The target is a hemin receptor from Burkholderiales, and the chain shown may be one domain of it: MDQQTITLVQDSWAKVIPIAPAAGALFYANLFEADPSLKALFKGDMTQQASKLMQMINAAVAKLDDLDSLVPVLQQLGQRHSTYGVQPAHYDTVGAALLKTIEQGLGPAFTPATKEAWASVYGLIASVMMAETNAKA
The binder is a nanobody, a single antibody domain that reaches its target mainly through three loops, CDR1, CDR2 and CDR3: QVQLAETGGGLVQPGGARTLSCAASESVSFFSALGWYRQAPGKPRELVAEIIVTGRTTYGDSLKGRFTISRDNAANTVNLQMNNLAPEDTALYYCNAKRRGVGLIREYWGQGTQVTVSS

This is the structural model for those sequences.
């Protein structure tokens, strides 16, 4: 992954961290507005789910320059999501909701370059996770 | 913006071997998939081999066993080892890279390198 893409994501994410609880809530609002049926895939307290999601995004963003350590974690996560009935199209919906949430959190700081960087990082993460969806014989 | 440059083509005798290499203008670890396709005269372009970000490989139905794809992160290349070449392997071989975004997959192609297997 090129350094400019990593820098754009890490710098923009640092601006979202101070509002992480609100960003998590906003993400799920955006996600369920886009596809209400996804609620069935999420169990438990949505406040806890949002906090857990923000913690996972933060950990992944911190490891963007060490993909070797990140890939196994993402593969395991993808296997669990496949077990819960998560489908490839769901990853696109999640990605769109994430981009919208970051846009809402950054306002004018969400440049086209920053949007492209986030789309690429999410796309790579989703590709690793989806590879396990189809790998089981 | 992404540029792919194939090397290693040329004339080879039946039964011979050849390695194709594709150099990318961005890190090869950044693509969700890298691969080789080929197009023989009068035929549609077909998958030869693909390697995805996790290292898993897929081969065209009739090519498994003779061809091996690999990714070399240090050299920033994706390579195709071709063994036991036959005249039906004569084709223009294209490097391909896929980058997943949100709601779309961006696809990049090289200009191709000709492999000709002649008696």
């Amino acid at each position: 992954m090129d350094q400019q893409t990593i820098t754009l994501v890490q710098d923009s994410w640092a601006k979202v961290i101070p509002i992480a609880p609100a960003a998590g809530a906003l993400f799920y609002a955006n996600l369920f507005e886009a596809d209400p049926s996804l609620k069935a895939l999420f169990k438990g307290d949505m406040t806890q789910q949002a906090s857990k999601l923000m913690q996972m995004i933060n950990a992944a963003v911190a490891k963007l320059d060490d993909l070797d350590s990140l890939v196994p974690v993402l593969q395991q996560l993808g296997q669990r999501h496949s077990t819960y009935g998560v489908q490839p199209a769901h990853y696109d919906t999640v990605g769109a909701a994430l981009l919208k949430t970051i846009e809402q959190g950054l306002g004018p700081a969400f440049t086209p370059a920053t949007k492209e960087a986030w789309a690429s990082v999410y796309g790579l993460i989703a590709s690793v996770m989806m590879a396990e969806t189809n790998a089981k014989a | 913006q992404v540029q792919l440059a194939e090397t290693g083509g040329g004339l080879v005798q039946p039964g011979g071997a050849r390695t194709l290499s594709c150099a990318a203008s961005e890190s090869v670890s950044f693509f969700s998939a890298l691969g080789w396709y080929r197009q023989a005269p009068g035929k549609p372009r077909e998958l030869v081999a693909e390697i995805i970000v996790t290292g898993r490989t897929t081969y065209g139905d009739s090519l498994k066993g003779r061809f091996t794809i690999s990714r070399d992160n240090a050299a920033n290349t994706v390579n195709l080892q071709m063994n036991n070449l036959a005249p039906e392997d004569t084709a223009l071989y294209y490097c391909n890279a896929k980058r997943r975004g949100v709601g779309l997959i961006r696809e990049y192609w090289g200009q191709g390198t000709q492999v000709t297997v002649s008696s």

Residues are numbered sequentially along each chain as shown, not by an antibody scheme. The structures, and every verdict on binding below, are computed with a model that scores the interface; nothing here is measured.

The site on the target is mostly helical, with a greasy surface edged by acidic residues. In the starting model, the binder's CDR1 lays F30 on the target's M1, T5 and S120, while E26 sits near D2, a residue of the same charge. In CDR2, V53 rests on L124, S127 and V128, T54 on Q75 and V128, and the side chain of R56 hydrogen-bonds to the backbone of A131. CDR3 supplies the rest: R100 forms a salt bridge with D92 and touches G123 and M130, V102 nestles among G95, A96, L99 and A119, the backbone of G103 hydrogen-bonds to D92, and R106 pairs with E116. Each step below mutates the parent sequence, meaning the best design so far, and a mutation is kept only if the modelled interaction gets stronger.

The first step is V102→I, in CDR3. In the parent sequence, V102 fills a greasy patch formed by the target's G95, A96, L99 and A119. The modelled interaction stays about as strong, and the parent sequence is unchanged. I102 keeps G95, L99 and A119, gives up A96, and reaches D92 and Y122. The two side chains are both greasy and differ by a single carbon, which probably explains the small effect.

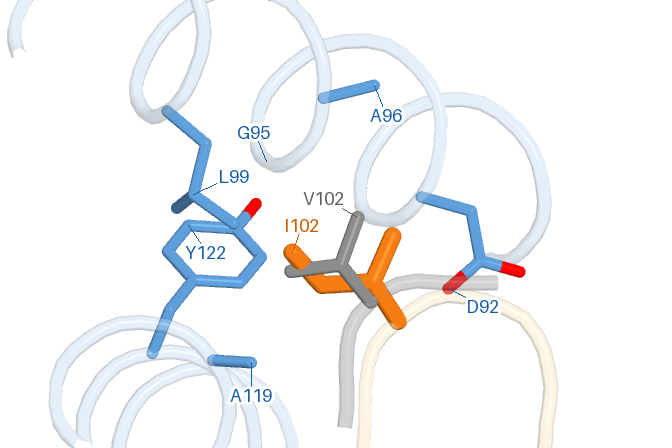
V102→I in CDR3, drawn with target residues D92, G95, A96, L99, A119 and Y122; the old side chain is gray, the new one orange and the target blue. Each close-up shows one of several predicted models, with close polar atoms joined by dashes; the text counts only contacts that most of the models share.

The next step moves to CDR2 with V53→G. V53 covers the target's L124, S127 and V128. With glycine there, the modelled interaction gets weaker, so V53 stays. The model no longer settles on one placement of the binder. Glycine has no side chain to cover that surface, which is a likely reason.

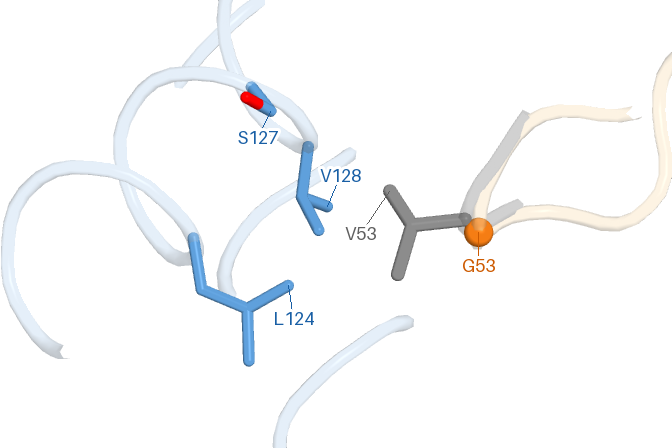
V53→G laid onto the parent pose, near target residues L124, S127 and V128.

In CDR1, F30→L replaces an aromatic ring that lies against M1, T5 and S120 of the target. The modelled interaction weakens, and F30 is retained. No dependable placement emerges for L30, so there are no new contacts to read. Leucine is greasy too, but it lacks the broad, flat ring, and that may be what is missed.

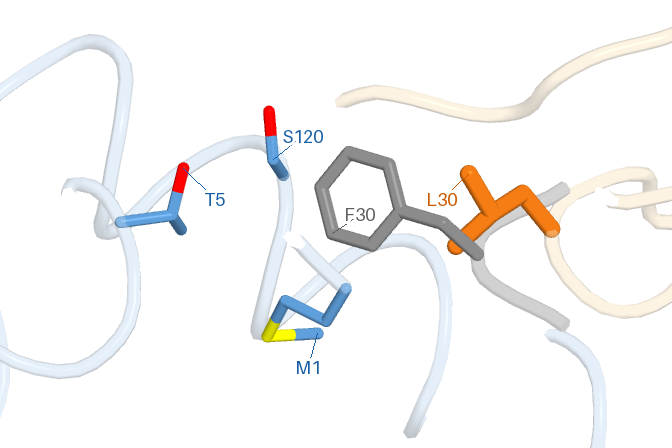
F30→L in CDR1, with target residues M1, T5 and S120.

S32→L is also in CDR1. S32 makes only slight contact with the target's S127. This mutation gives a weaker predicted interaction and is dropped. The model is unsure where the binder sits, so the cause is open; one plausible factor is the swap of a small polar side chain for a larger, greasy one beside a polar serine.

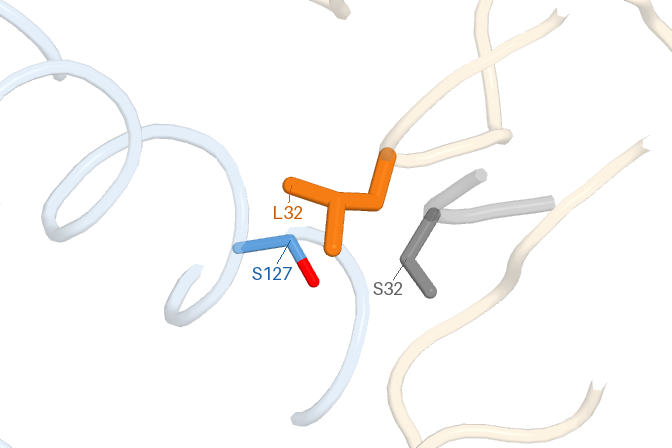
S32→L in CDR1, facing target residue S127.

The same position then takes the opposite change in size, S32→G, starting from the same light touch on S127. Here too the modelled interaction gets weaker, and the parent sequence keeps its serine. The pose is again uncertain. Glycine, like leucine, lacks serine's hydroxyl group, so losing that group could matter in both cases, although the parent's faint contact does not prove it.

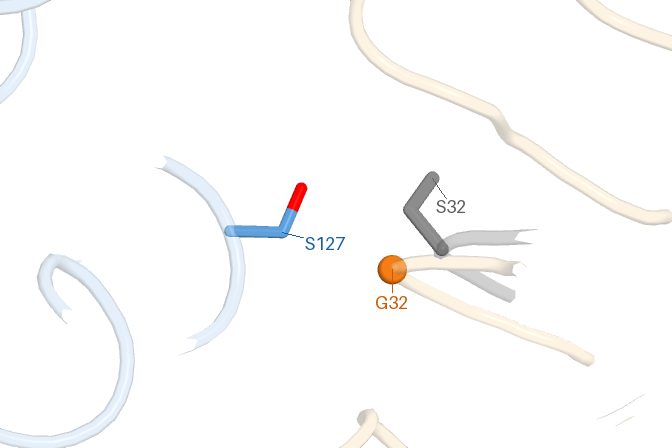
S32→G in CDR1, facing target residue S127.

Two neighbors in CDR3 change together in the next step, R99→S and R100→F. R99 grazes the target's S120, while R100 forms the salt bridge with D92 and lies against G123 and M130. The pair weakens the modelled interaction, and both arginines stay. The predicted placement is not reliable. Phenylalanine cannot pair with the acidic D92, a likely part of the loss, but the two mutations cannot be separated here.

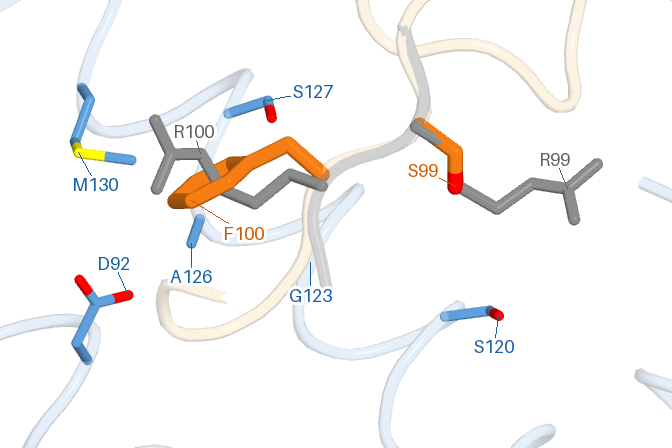
R99→S and R100→F laid onto the parent pose, around target residues D92, S120, G123, A126, S127 and M130.

R56→Y returns to CDR2, where the R56 side chain hydrogen-bonds to the backbone of the target's A131. The result is a weaker modelled interaction, and R56 remains. The model finds no firm position for Y56. Tyrosine can still hydrogen-bond, but it is shorter than arginine and uncharged, so it may not replace what R56 does.

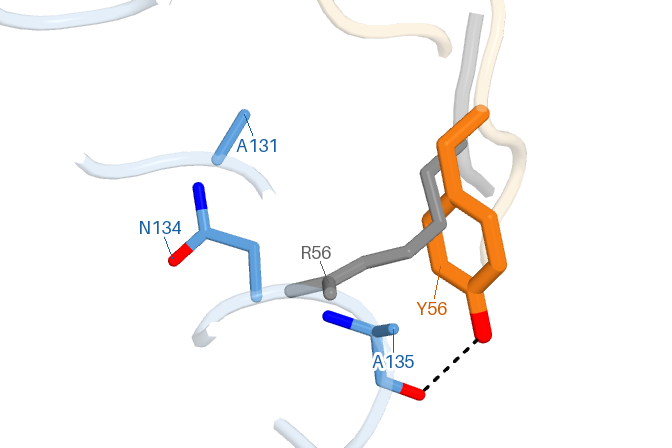
R56→Y in CDR2, near target residues A131, N134 and A135.

A CDR1 pair follows, F30→V with S32→D. F30 covers M1, T5 and S120 of the target, and S32 brushes S127. Together they make the modelled interaction weaker, so neither is carried forward. No trustworthy pose comes out. Valine is much smaller than phenylalanine and has no ring, which may contribute; the share due to D32 is unknown.

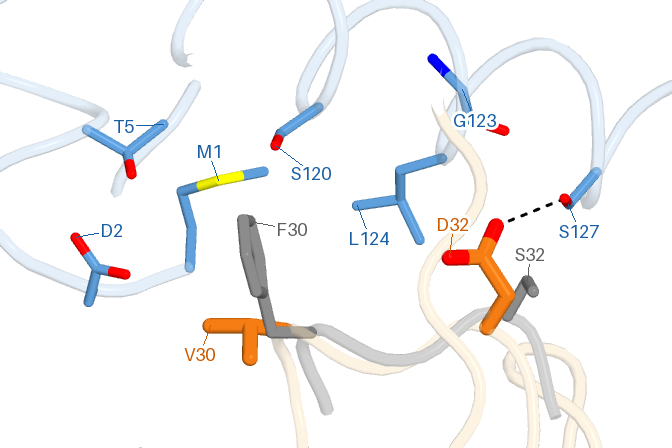
F30→V and S32→D in CDR1, with target residues M1, D2, T5, S120, G123, L124 and S127.

The next step joins two loops, R56→S in CDR2 and G101→R in CDR3. R56 holds its hydrogen bond to the backbone of A131, and G101 lies lightly against the target's D92, A119 and G123. Predicted binding weakens, and the parent sequence stands. The binder's placement is unclear. Serine is far too short to stand in for arginine, a possible reason, but the effect of R101 on its own cannot be told.

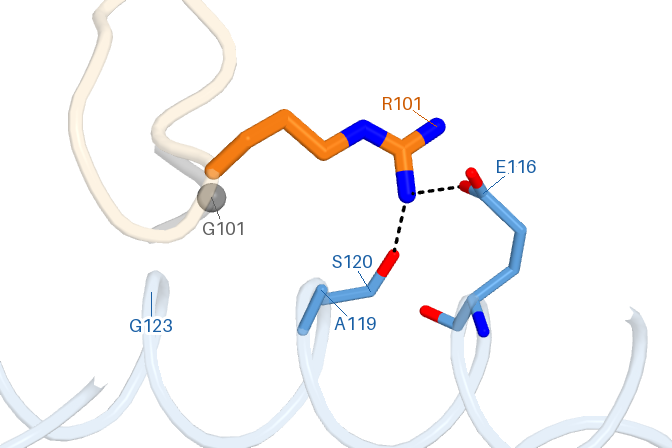
G101→R in CDR3, near target residues E116, A119, S120 and G123.

S27→L in CDR1 is combined with G103→Q in CDR3. S27 has marginal contact with the target's M1, while the backbone of G103 hydrogen-bonds to D92. The modelled interaction is weaker with both in place, and they are discarded. No clear pose remains. Glycine is unusually flexible, so a bulkier residue at 103 may disturb the loop, though L27 could equally be responsible.

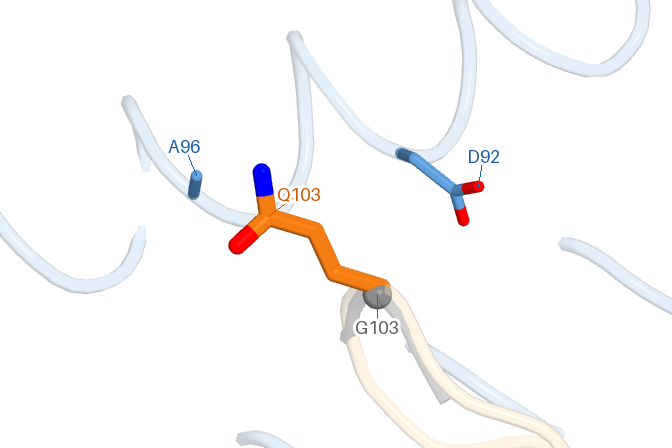
G103→Q in CDR3, near target residues D92 and A96.

R100→I tests R100 alone, with its salt bridge to D92 and its contacts with G123 and M130. It too comes out weaker in the model, and R100 is kept. The pose is not well defined. Isoleucine can offer greasy contact but no positive charge for D92, which is the simplest explanation.

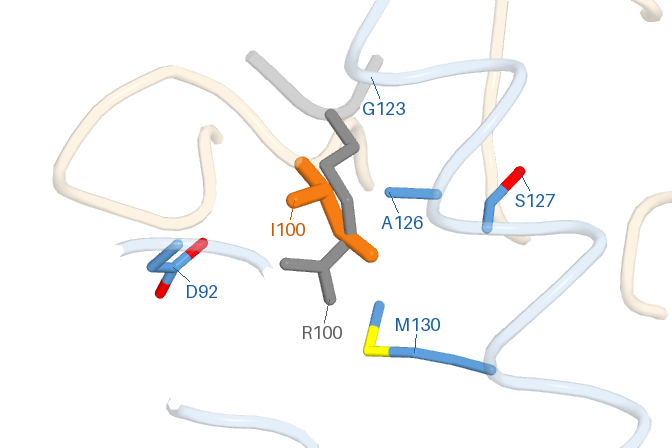
R100→I in CDR3, around target residues D92, G123, A126, S127 and M130.

Two CDR1 serines change in the next step, S29→T and S32→T. S29 sits at the edge of contact with M1, L67 and L124 of the target, and S32 just meets S127. The modelled interaction is essentially level with the parent sequence, which is not replaced. T29 keeps the same light contacts, T32 now rests on L124 and S127, and V53 lets go of S127. Threonine keeps serine's hydroxyl and adds one methyl group, so a mild effect is reasonable.

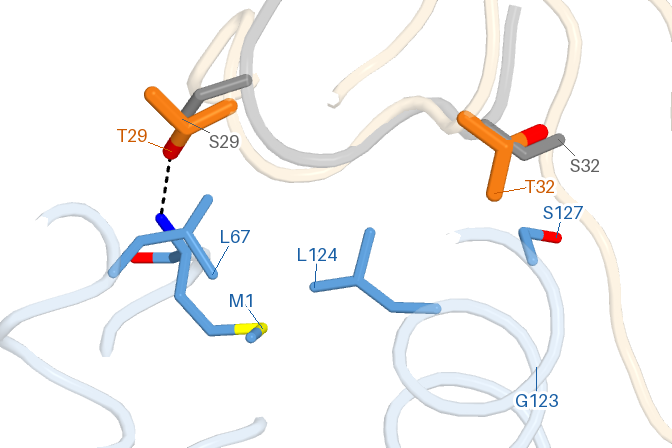
S29→T and S32→T in CDR1, with target residues M1, L67, G123, L124 and S127.

G101→M gives CDR3 a long, flexible side chain where glycine only skims D92, A119 and G123 of the target. The modelled interaction gets much stronger, and M101 joins the parent sequence. M101 now lies against A119 and S120, and its neighbor V102 adds contact with Y122. The likely gain is greasy surface that glycine could not supply.

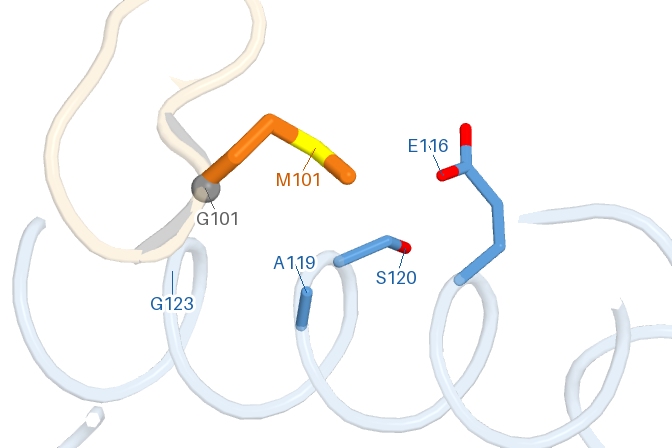
G101→M in CDR3, near target residues E116, A119, S120 and G123.

With M101 in place, the next step is R56→L in CDR2, which removes the side chain bonded to the backbone of A131. The modelled interaction becomes weaker, and the arginine stays. L56 has only a faint contact with A135, while over in CDR1, F30 gains S120 and loses L67. Leucine cannot form the hydrogen bond, which fits the decline.

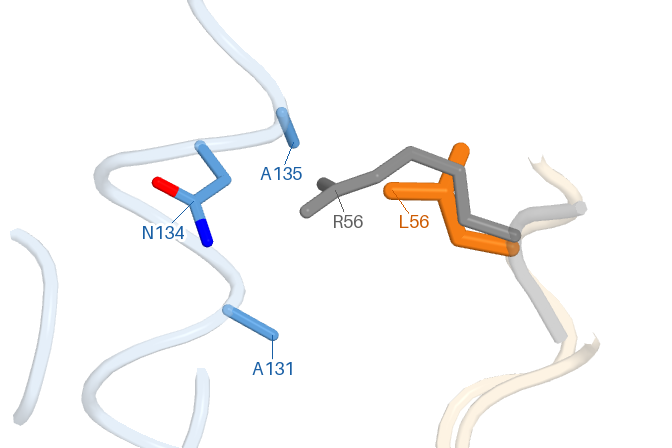
R56→L in CDR2, near target residues A131, N134 and A135.

F30→L now comes with G103→N. In the current parent sequence, F30 lies on M1, L67 and L124 of the target, and the backbone of G103 hydrogen-bonds to D92. The model predicts weaker binding, and both mutations are left out. L30 holds only M1, N103 keeps the backbone bond to D92, and R99 picks up a hydrogen bond to S120. The smaller greasy footprint at 30 is a likely cause, but a share from N103 cannot be excluded.

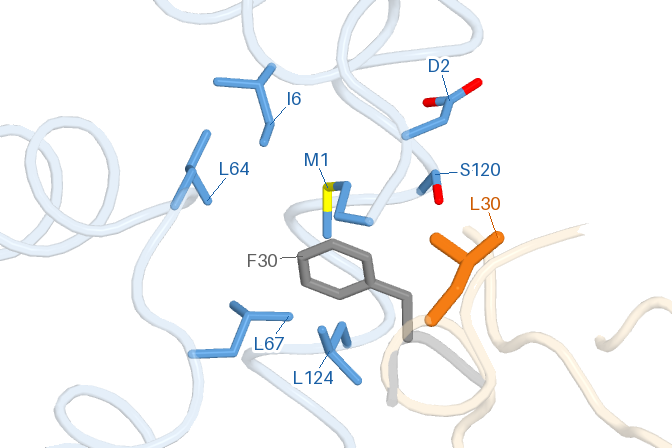
F30→L in CDR1, with target residues M1, D2, I6, L64, L67, S120 and L124.

R106→H, in CDR3, alters the residue that forms a salt bridge with the target's E116. The modelled interaction loses strength, and R106 is retained. H106 has no steady contact with the target, even though R56 gains a salt bridge with E132. Histidine is shorter than arginine and usually carries little charge at neutral pH, so it is probably a poor partner for E116.

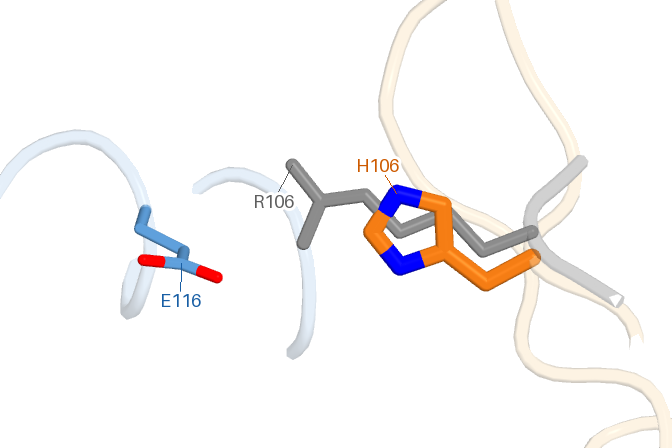
R106→H in CDR3, facing target residue E116.

S29→G and F30→Y change neighboring positions in CDR1. S29 lightly touches L67 and L124 of the target, and F30 covers M1, L67 and L124. The modelled interaction gets much stronger, and both mutations enter the parent sequence. Y30 keeps all three contacts and its side chain adds a hydrogen bond to the backbone of L64. Elsewhere, E26 hydrogen-bonds to the backbone of M1, S32 to S127, and R56 lies on A135, while V53 gives up L124. Tyrosine keeps the ring and adds a hydroxyl, a likely benefit, but the role of G29 is not isolated.

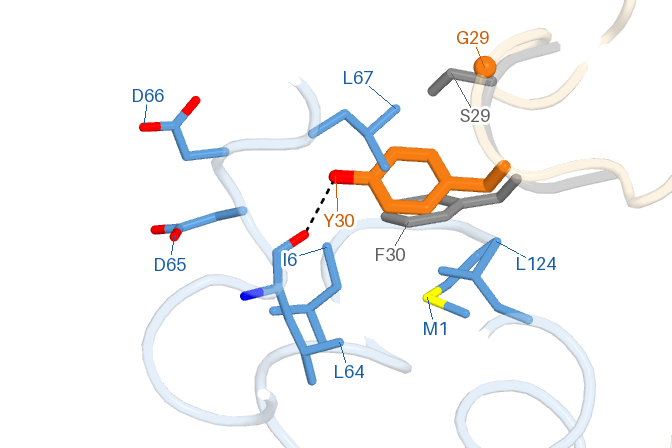
S29→G and F30→Y in CDR1, with target residues M1, I6, L64, D65, D66, L67 and L124.

The best design overall carries S29→G, F30→Y and G101→M, and its modelled interaction is much stronger than that of the starting sequence: QVQLAETGGGLVQPGGARTLSCAASESVGYFSALGWYRQAPGKPRELVAEIIVTGRTTYGDSLKGRFTISRDNAANTVNLQMNNLAPEDTALYYCNAKRRMVGLIREYWGQGTQVTVSS

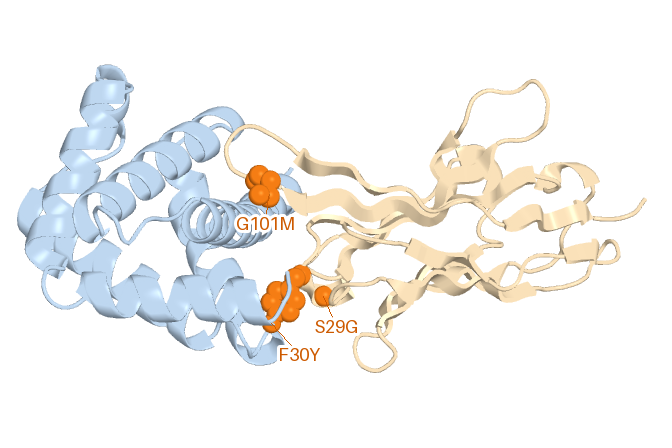
The whole final complex, with the target in pale blue, the binder in pale orange and the side chains that differ from the start as orange spheres.

What does this target want from a binder? At position 30, the predictions favor an aromatic ring over M1, L67 and L124. Leucine alone does worse, valine does worse alongside another mutation, and tyrosine does much better, though only together with G29. Next to it, position 32 appears to suit a small side chain with a hydroxyl: leucine and glycine both weaken the modelled interaction, while threonine, paired with T29, leaves it level.

In CDR2, V53 earns its place as a greasy contact, since glycine there is predicted to be worse. R56 is best left as arginine: tyrosine and leucine each lose strength, and serine does so in a pair. Its contacts shift between models, so its exact role is less certain than its value.

In CDR3, the predictions favor positive charge at 100 and 106, near the acidic D92 and E116. Isoleucine at 100 and histidine at 106 both weaken the modelled interaction. The final model, however, shows R100 touching G123 and M130 without the salt bridge to D92, so charge may not be its whole contribution. Position 101 favors the long, greasy methionine against A119 and S120; arginine there has been seen only beside R56→S, so it remains unjudged. Position 102 wants a compact greasy side chain, and valine and isoleucine serve about equally well. Glycine at 103 is the cautious choice, as both replacements came in losing pairs.

The main things to avoid, as far as these predictions go, are stripping greasy cover from positions 30 and 53 and removing the arginines at 56, 100 and 106. E26 and T54 also sit at the interface, but neither has been varied, so their worth is still an open question.